Researcher: The target is YvdT, a putative helix-turn-helix transcriptional regulator from Leuconostoc, possibly just one domain of it. The binder is a 74-residue minibinder.

Target sequence: MNRQDKKNLTRTKITTVFISLVHQRGFANTRISDITQQAGLSRGTFYVYFLDKYDLLEKLENNLLKHIETLSTLTINKTVAWLDNPSGDILSTPSSPYFSLINIFNYLDNNRFFFQTLLSENGDKQFIYKMNRLLDHLFEKLCKNTSDHILQALPSDYTIELLTSSLVSIIDHWLQKANPETPSDVAKILIQSRLFGVYQPA

Starting binder: SNETPAEKSGRLAKRYVRVMRSNGGMSDEEKRREMRRLFAEILEIFEKHKDDPDSDGVNFTFLVADFFYIRAFL

Predicted complex (target, then binder):
């Protein structure tokens, strides 16, 4: 095991212990001494990786959101490529934008405890806002990559806010459920609920 | 033709976005009329096939069309 692998294992151990303590006691009541004691590490070792618990929280949240951003950007790029390809339909293949979309839900599910805890009353009250801002940015990127022209009506910032708030609310609900749907099933529920179309005239 | 529901929906959705993007040839009202017509066809395919065993393509093309419909008409 190389030095980078040992550093990554230690960082992961610290963040796993941290989120467990946040889940149990809340962020405000989690002390560095509690983290190091439960992780079996010295305080000196903690400070190699993090300045304090606020730095730890920020780095954990940024890492989670960067993964979502990377997967979402891939999905956007694949959707644009599909729209621009007049002859091919690759929607049923593993390389399709649809499977890329499902992988975003897989990532959320694979990290459910982190997201669940951060979104809870014990977590970070600002995390929901960070998720909203990320999704706002991603929807704007999709719109710019597929069309520069707005034909009508509601200003794009209000449209995006409605979509983002609704989507984040439903993802939070799914993450908090005791017996959640699978990633592919929740994605299908979102599409079939016509979440984006609730404001369309009949 | 031998076009599957997903292939037809995909073709219609691509045309839908091309109409939305077009510069010059169509007025905004002509664009909205054609986009509404295309969306009605896409919606019909979606409602009929959304629960088929291999409905991934139909569901995804509807998601794309529905997203851009709200932008165009709301």
């Amino acid at each position: 095991m190389n030095r980078q692998d040992k550093k990554n294992l230690t960082r992961t151990k610290i963040t796993t212990v941290f989120i467990s303590l946040v889940h149990q006691r809340g962020f405000a009541n989690t002390r560095i001494s509690d983290i190091t004691q439960q992780a079996g590490l010295s305080r000196g070792t903690f400070y190699v990786y993090f300045l304090d618990k606020y730095d730890l929280l920020e780095k954990l949240e940024n890492n989670l959101l960067k993964h979502i951003e990377t997967l979402s950007t891939l999905t956007i790029n694949k959707t644009v490529a599909w729209l621009d390809n007049p002859s091919g339909d690759i929607l049923s293949t593993p390389s399709s934008p649809y499977f890329s979309l499902i992988n975003i839900f897989n990532y959320l599910d694979n990290n459910r405890f982190f997201f669940q805890t951060l979104l809870s009353e014990n977590g970070d009250k600002q995390f929901i806002y960070k998720m909203n801002r990320l999704l706002d940015h991603l929807f704007e990127k999709l719109c710019k990559n597929t069309s520069d022209h707005i034909l009508q009506a509601l200003p794009s910032d209000y449209t995006i806010e409605l979509l983002t708030s609704s989507l984040v609310s439903i993802i939070d609900h799914w993450l908090q459920k005791a017996n959640p749907e699978t990633p592919s099933d929740v994605a299908k529920i979102l599409i079939q609920s016509r979440l984006f179309g609730v404001y369309q005239p009949a | 033709s031998n076009e599957t529901p997903a292939e037809k929906s995909g073709r219609l959705a691509k045309r839908y976005v091309r109409v939305m993007r077009s510069n010059g040839g169509m007025s905004d009202e002509e664009k909205r009329r054609e986009m509404r017509r295309l969306f009605a066809e896409i919606l019909e395919i979606f409602e009929k096939h959304k629960d088929d065993p291999d409905s991934d393509g139909v569901n995804f093309t509807f998601l794309v069309a529905d997203f851009f419909y709200i932008r165009a008409f709301l």

What is the site like?

Modeller: It is a largely hydrophobic surface of helices and loops, including the target's Trp82, Tyr98, Ile191 and Phe196, with polar residues around it. The binder's third helix lies along it, with the first alongside. All structures and outcomes here come from prediction, not measurement, and real binding may differ.

Researcher: Each mutant is built on the reference, our best binder so far. What do p.Tyr69Phe and p.Leu74Ile together do to predicted binding?

Modeller: Nothing. Tyr69 rests against the target's Gln200, whereas phenylalanine only grazes Val198 and Tyr199. Position 74 loses its backbone hydrogen bond to the target's Leu154. Those contacts seem dispensable here, and the reference stays.

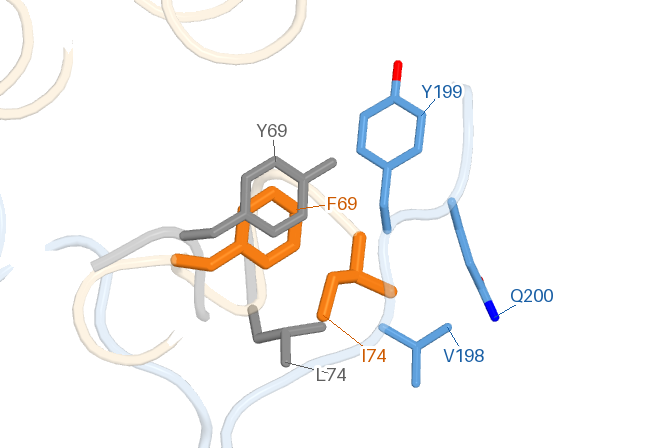
p.Tyr69Phe and p.Leu74Ile near the target's Val198, Tyr199 and Gln200, with the old binder overlaid on the new pose, old side chains gray, new ones orange and target residues blue. Throughout, dashed lines are the polar contacts of just the one model drawn; only those that persist from model to model count as bonds in the text.

Researcher: Which is predicted to bind more tightly, the reference or the mutant with p.Asn23Ser and p.Leu63Gly?

Modeller: The reference, by far; the mutant finds no reliable placement. Asn23 hydrogen-bonds to the target's His149, and Leu63 nestles against Ile191 and Phe196. Glycine would remove that hydrophobic contact and loosen the third helix, though the serine may contribute too.

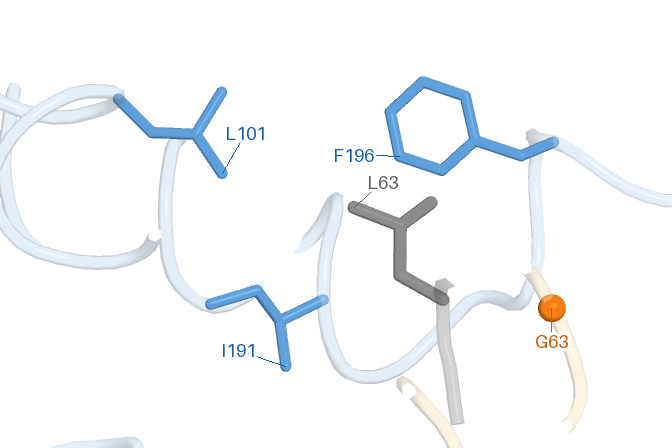
p.Leu63Gly beside the target's Leu101, Ile191 and Phe196.

Researcher: For tighter binding, is p.Phe39Glu with p.Ala72Asp worth synthesizing?

Modeller: No, it is expected to bind much worse, with no dependable docking. Phe39 only brushes the target's Arg194 and Gln200, and Ala72 its Leu151 and Gln152. Such light contacts explain little; charges replacing nonpolar side chains may upset the binder's own fold.

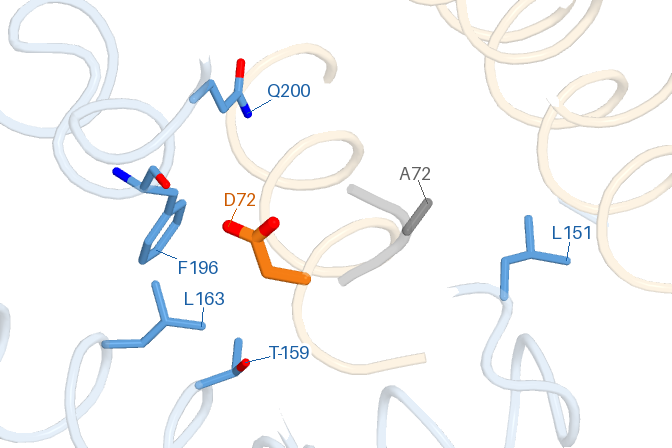
p.Ala72Asp, overlaid on the reference pose, near the target's Leu151, Thr159 and Leu163.

Researcher: Does p.Met20Phe leave binding better or worse?

Modeller: Better, by prediction, so it enters the reference. Met20, in the first helix, skims the target's Thr146, Ser147 and His149, while phenylalanine sits firmly against Thr146 and Leu151. The broad, rigid ring probably fills this edge better, even though the binder's Val64 loosens from the target's Trp82.

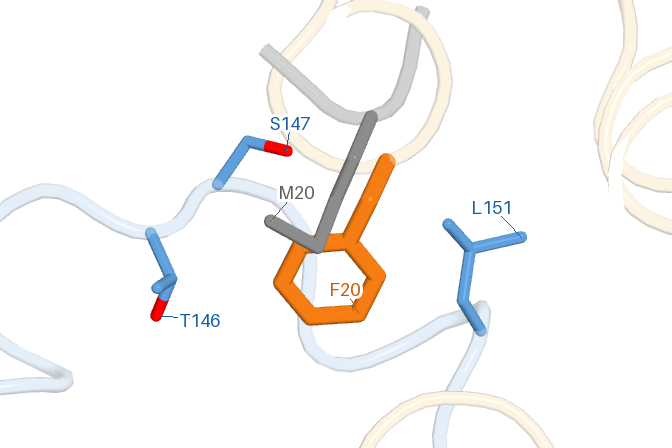
p.Met20Phe beside the target's Thr146, Ser147 and Leu151.

Researcher: Give me the predicted consequence of p.Phe60His, briefly.

Modeller: A steep decline. Phe60, in the third helix, occupies a pocket formed by the target's Thr79, Trp82, Leu91, Pro97 and Tyr98. With histidine, no convincing complex forms. Its smaller, polar ring is presumably costly to bury there.

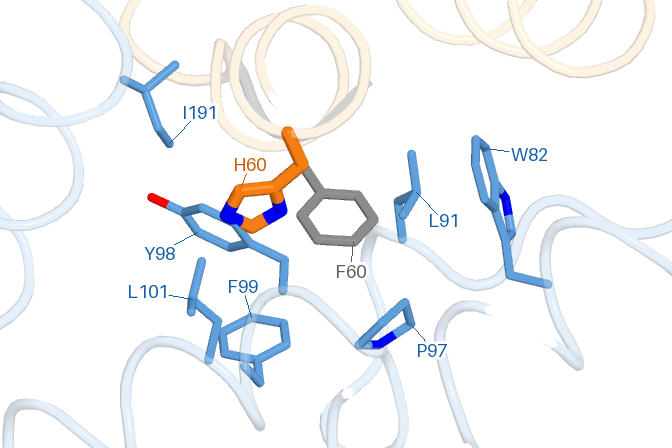
p.Phe60His, overlaid on the reference pose, among the target's Trp82, Leu91, Pro97 and Tyr98.

Researcher: Compare p.Lys31Pro plus p.Arg71Asp with the reference. Which binds more tightly?

Modeller: The reference, by a wide predicted margin; the mutant's position is uncertain. Lys31 leans on the target's Leu151, while Arg71 lies against Cys143 and hydrogen-bonds to Thr146. Proline could disrupt the second helix, and aspartate lacks arginine's reach and reverses its charge. Either could be responsible.

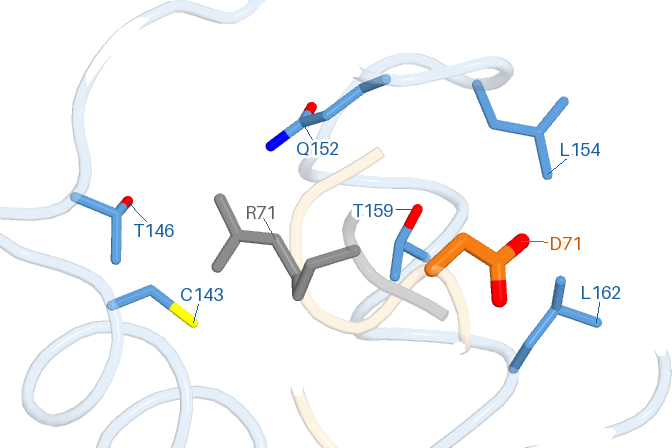
p.Arg71Asp, overlaid on the reference pose, near the target's Cys143 and Thr146.

Researcher: Would p.Phe60Tyr with p.Val64Ile be worth making?

Modeller: No, predicted binding is far worse, and no bound arrangement is trustworthy. Phe60 fills its pocket, while Val64 lightly meets the target's Thr79, Trp82 and Leu83. An added hydroxyl and a larger neighbour may crowd that shared space, but their effects cannot be separated.

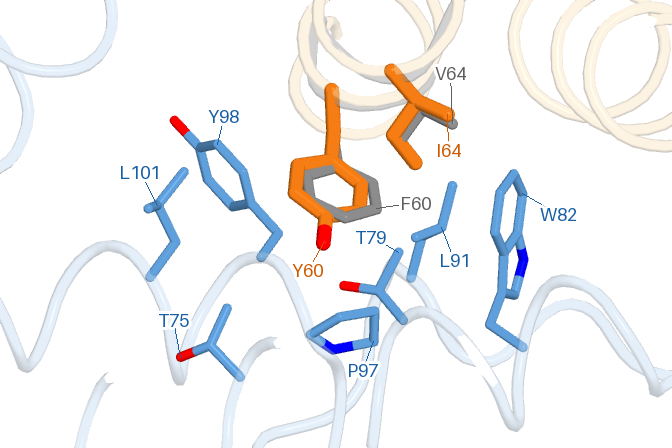
p.Phe60Tyr and p.Val64Ile, overlaid on the reference pose, near the target's Thr79, Trp82 and Tyr98.

Researcher: Is binding better or worse with p.Phe62Tyr and p.Asp66Gln?

Modeller: Better in the prediction, and both carry forward. Position 62 trades contact with the target's Arg194 for light touches on Ile191 and Val198. Gln66 keeps aspartate's contact with the target's Phe196 and adds Val198. The binder's Glu7 also leaves the like-charged target Asp89, although the binder's Lys14 loses contact with Leu83 and Gly88. No single change clearly explains the gain.

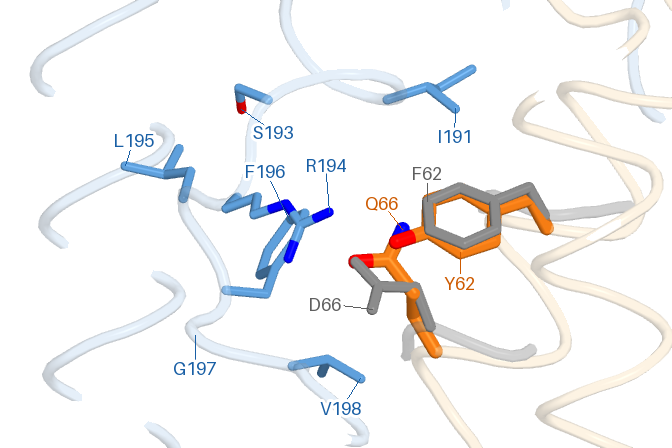
p.Phe62Tyr and p.Asp66Gln near the target's Ile191, Arg194, Phe196 and Val198.

Researcher: How would you sum up p.Phe20Thr with p.Asp54Met?

Modeller: A large predicted decline, without a credible docking. Phe20 now rests on the target's Gln152, and threonine is probably too short to substitute. Asp54 has no lasting target contact, but replacing it could disturb the loop before the third helix.

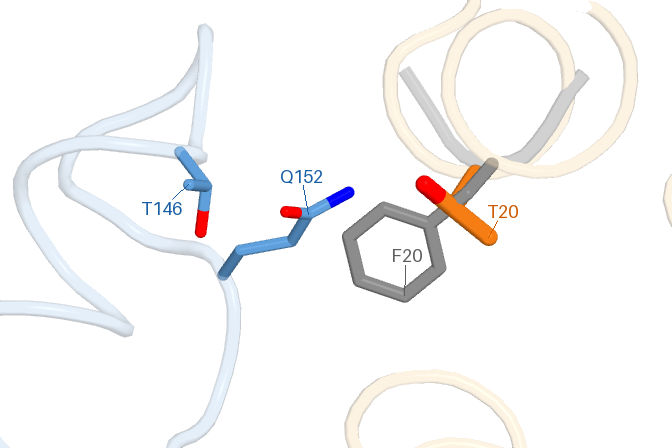
p.Phe20Thr, overlaid on the reference pose, near the target's Thr146 and Gln152.

Researcher: Which is tighter, the reference or p.Ser55Ile with p.Leu74Ile?

Modeller: The reference is predicted to be much tighter; the mutant cannot be placed reliably. Ser55 hydrogen-bonds to the target's Lys188, which isoleucine's side chain cannot do, while Leu74 just reaches Thr159. Ile74 is tolerated in an earlier mutant, so suspicion falls on position 55, though the background differs.

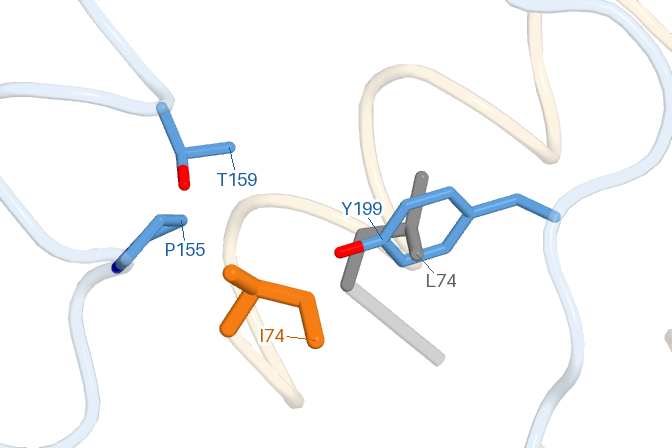
p.Leu74Ile near the target's Pro155, Thr159 and Tyr199.

Researcher: Does p.Asp54Gln with p.Phe60Ile merit synthesis?

Modeller: No, it probably binds far worse, and its placement is unresolved. Asp54 has no stable target partner to lose. Isoleucine is hydrophobic, but its short, branched shape may not span the Phe60 pocket. The loop mutation could also matter.

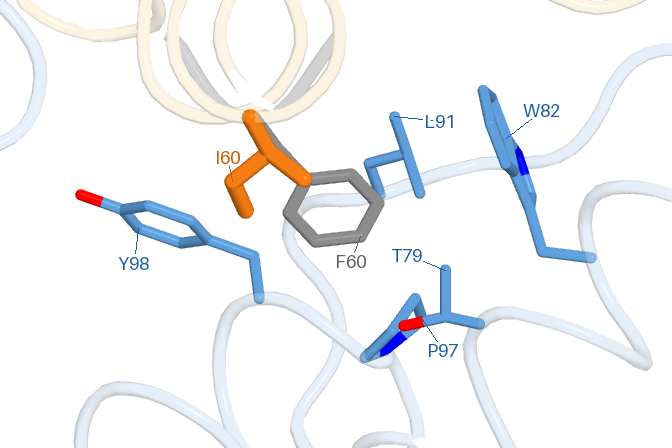
p.Phe60Ile, overlaid on the reference pose, among the target's Thr79, Trp82, Leu91, Pro97 and Tyr98.

Researcher: Better or worse with p.Phe20Tyr and p.Asp54Glu?

Modeller: Much worse, as modelled. Tyr20 gives up the target's Gln152 and merely grazes Ile150. Position 54 still makes no sustained contact, while the binder's Lys50 approaches the target's Arg194, a potential repulsion. The hydroxyl may displace the ring, but position 54 again clouds the explanation.

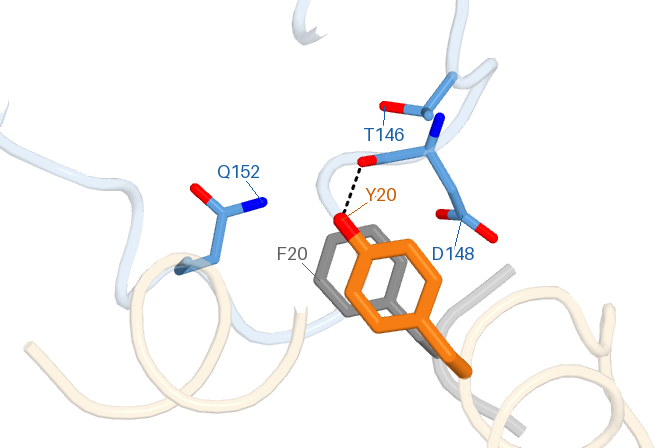
p.Phe20Tyr near the target's Thr146, Asp148 and Gln152.

Researcher: What is the short verdict on p.Phe60Met?

Modeller: A sharp predicted decline. Methionine keeps the target's Pro97 and Tyr98 but loses Thr79, Trp82 and Leu91, and the binder shifts. This lone mutation suggests that hydrophobicity is insufficient: the pocket seems to need phenylalanine's shape.

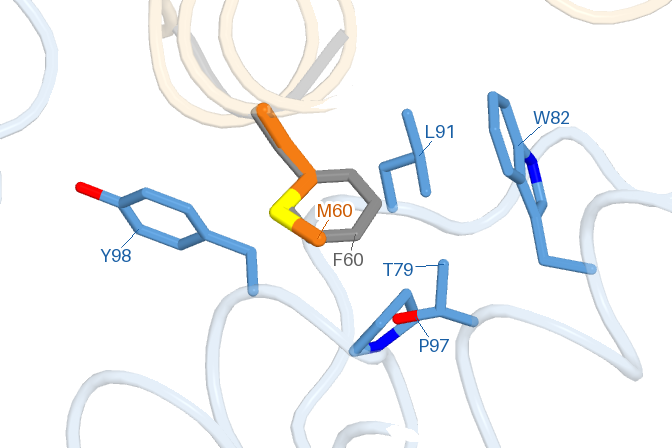
p.Phe60Met among the target's Thr79, Trp82, Leu91, Pro97 and Tyr98.

Researcher: Between the reference and p.Asn59Tyr with p.Gln66Asp, which binds more tightly?

Modeller: The mutant is predicted to, and becomes the reference. Tyr59 preserves asparagine's contact with the target's Ile191 and hydrogen bond to Gln192, while also reaching Tyr98 and Lys188. Restored Asp66 keeps the target's Phe196, drops Val198 and hydrogen-bonds to the Gly197 backbone. The binder's Asp56 gains a salt bridge to Lys188, and its Tyr62 settles against Ile191. Tyrosine's combination of surface and polarity plausibly helps, but neither mutation is isolated.

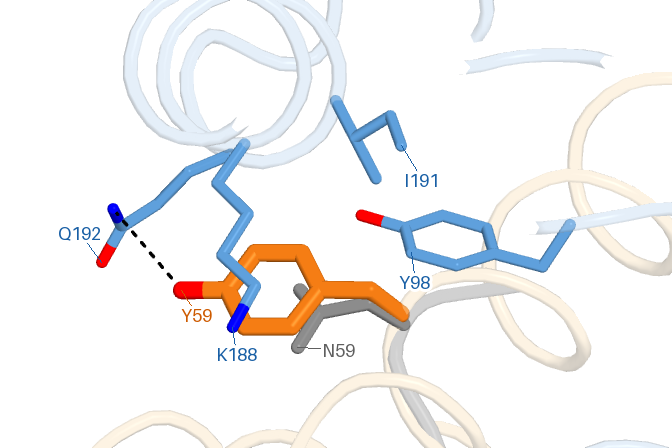
p.Asn59Tyr beside the target's Tyr98, Lys188, Ile191 and Gln192.

Researcher: Should I synthesize p.Leu74Trp?

Modeller: No, expect much weaker binding; no well-defined complex emerges. Leu74, the binder's last residue, now lies against the target's Tyr199. Tryptophan may be too bulky for that spot, so the reference stays.

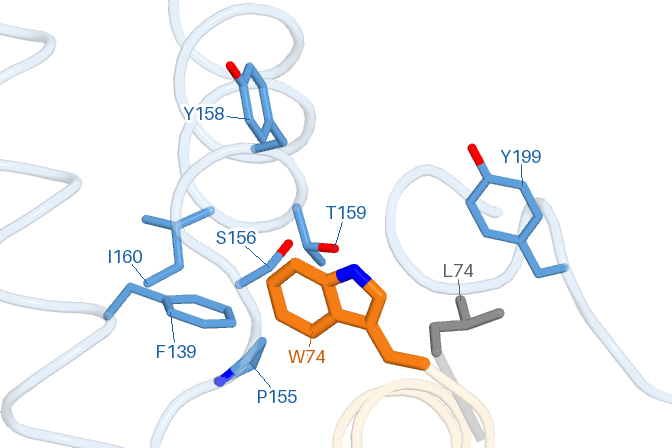
p.Leu74Trp, overlaid on the reference pose, near the target's Pro155, Thr159 and Tyr199.

Researcher: Which design is best overall?

Modeller: The one carrying p.Met20Phe, p.Asn59Tyr and p.Phe62Tyr, with position 66 back to aspartate. It is predicted to bind far better than the start, with a confidently modelled interface.

Final binder: SNETPAEKSGRLAKRYVRVFRSNGGMSDEEKRREMRRLFAEILEIFEKHKDDPDSDGVYFTYLVADFFYIRAFL

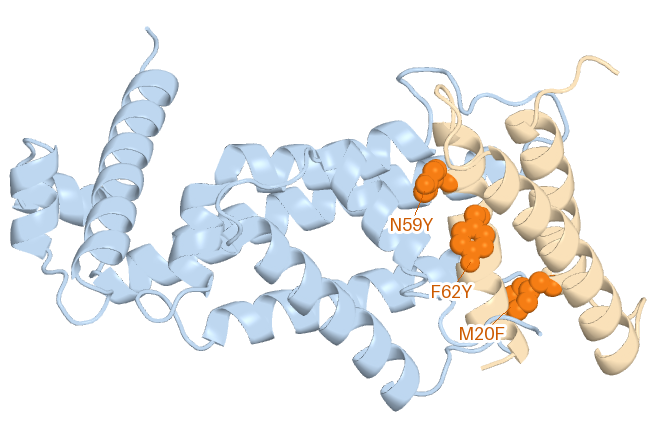
The final complex, with the target pale blue, the binder pale orange and side chains differing from the start as orange spheres.

Researcher: What does this target want from a binder?

Modeller: The predictions favor a hydrophobic face on the third helix: Phe60 in the target's Trp82 pocket, Leu63 against Ile191 and Phe196, and Phe67, never varied, against Phe139 and Leu142. At the edges they favor Phe20 and tyrosines at 59 and 62, which combine packing with hydrogen bonds to the target's Gln192 and Arg194. The best design also keeps polar links: Ser55 and Asp56 to the target's Lys188, Asp66 to its Gly197, and Arg71 to its Thr146.

They disfavor every replacement tried at 60, and tryptophan at 74. With less certainty, since these mutations come in pairs, they argue against glycine at 63, proline at 31, acidic residues at 39, 71 or 72, threonine or tyrosine at 20, and altering Asp54 or Ser55.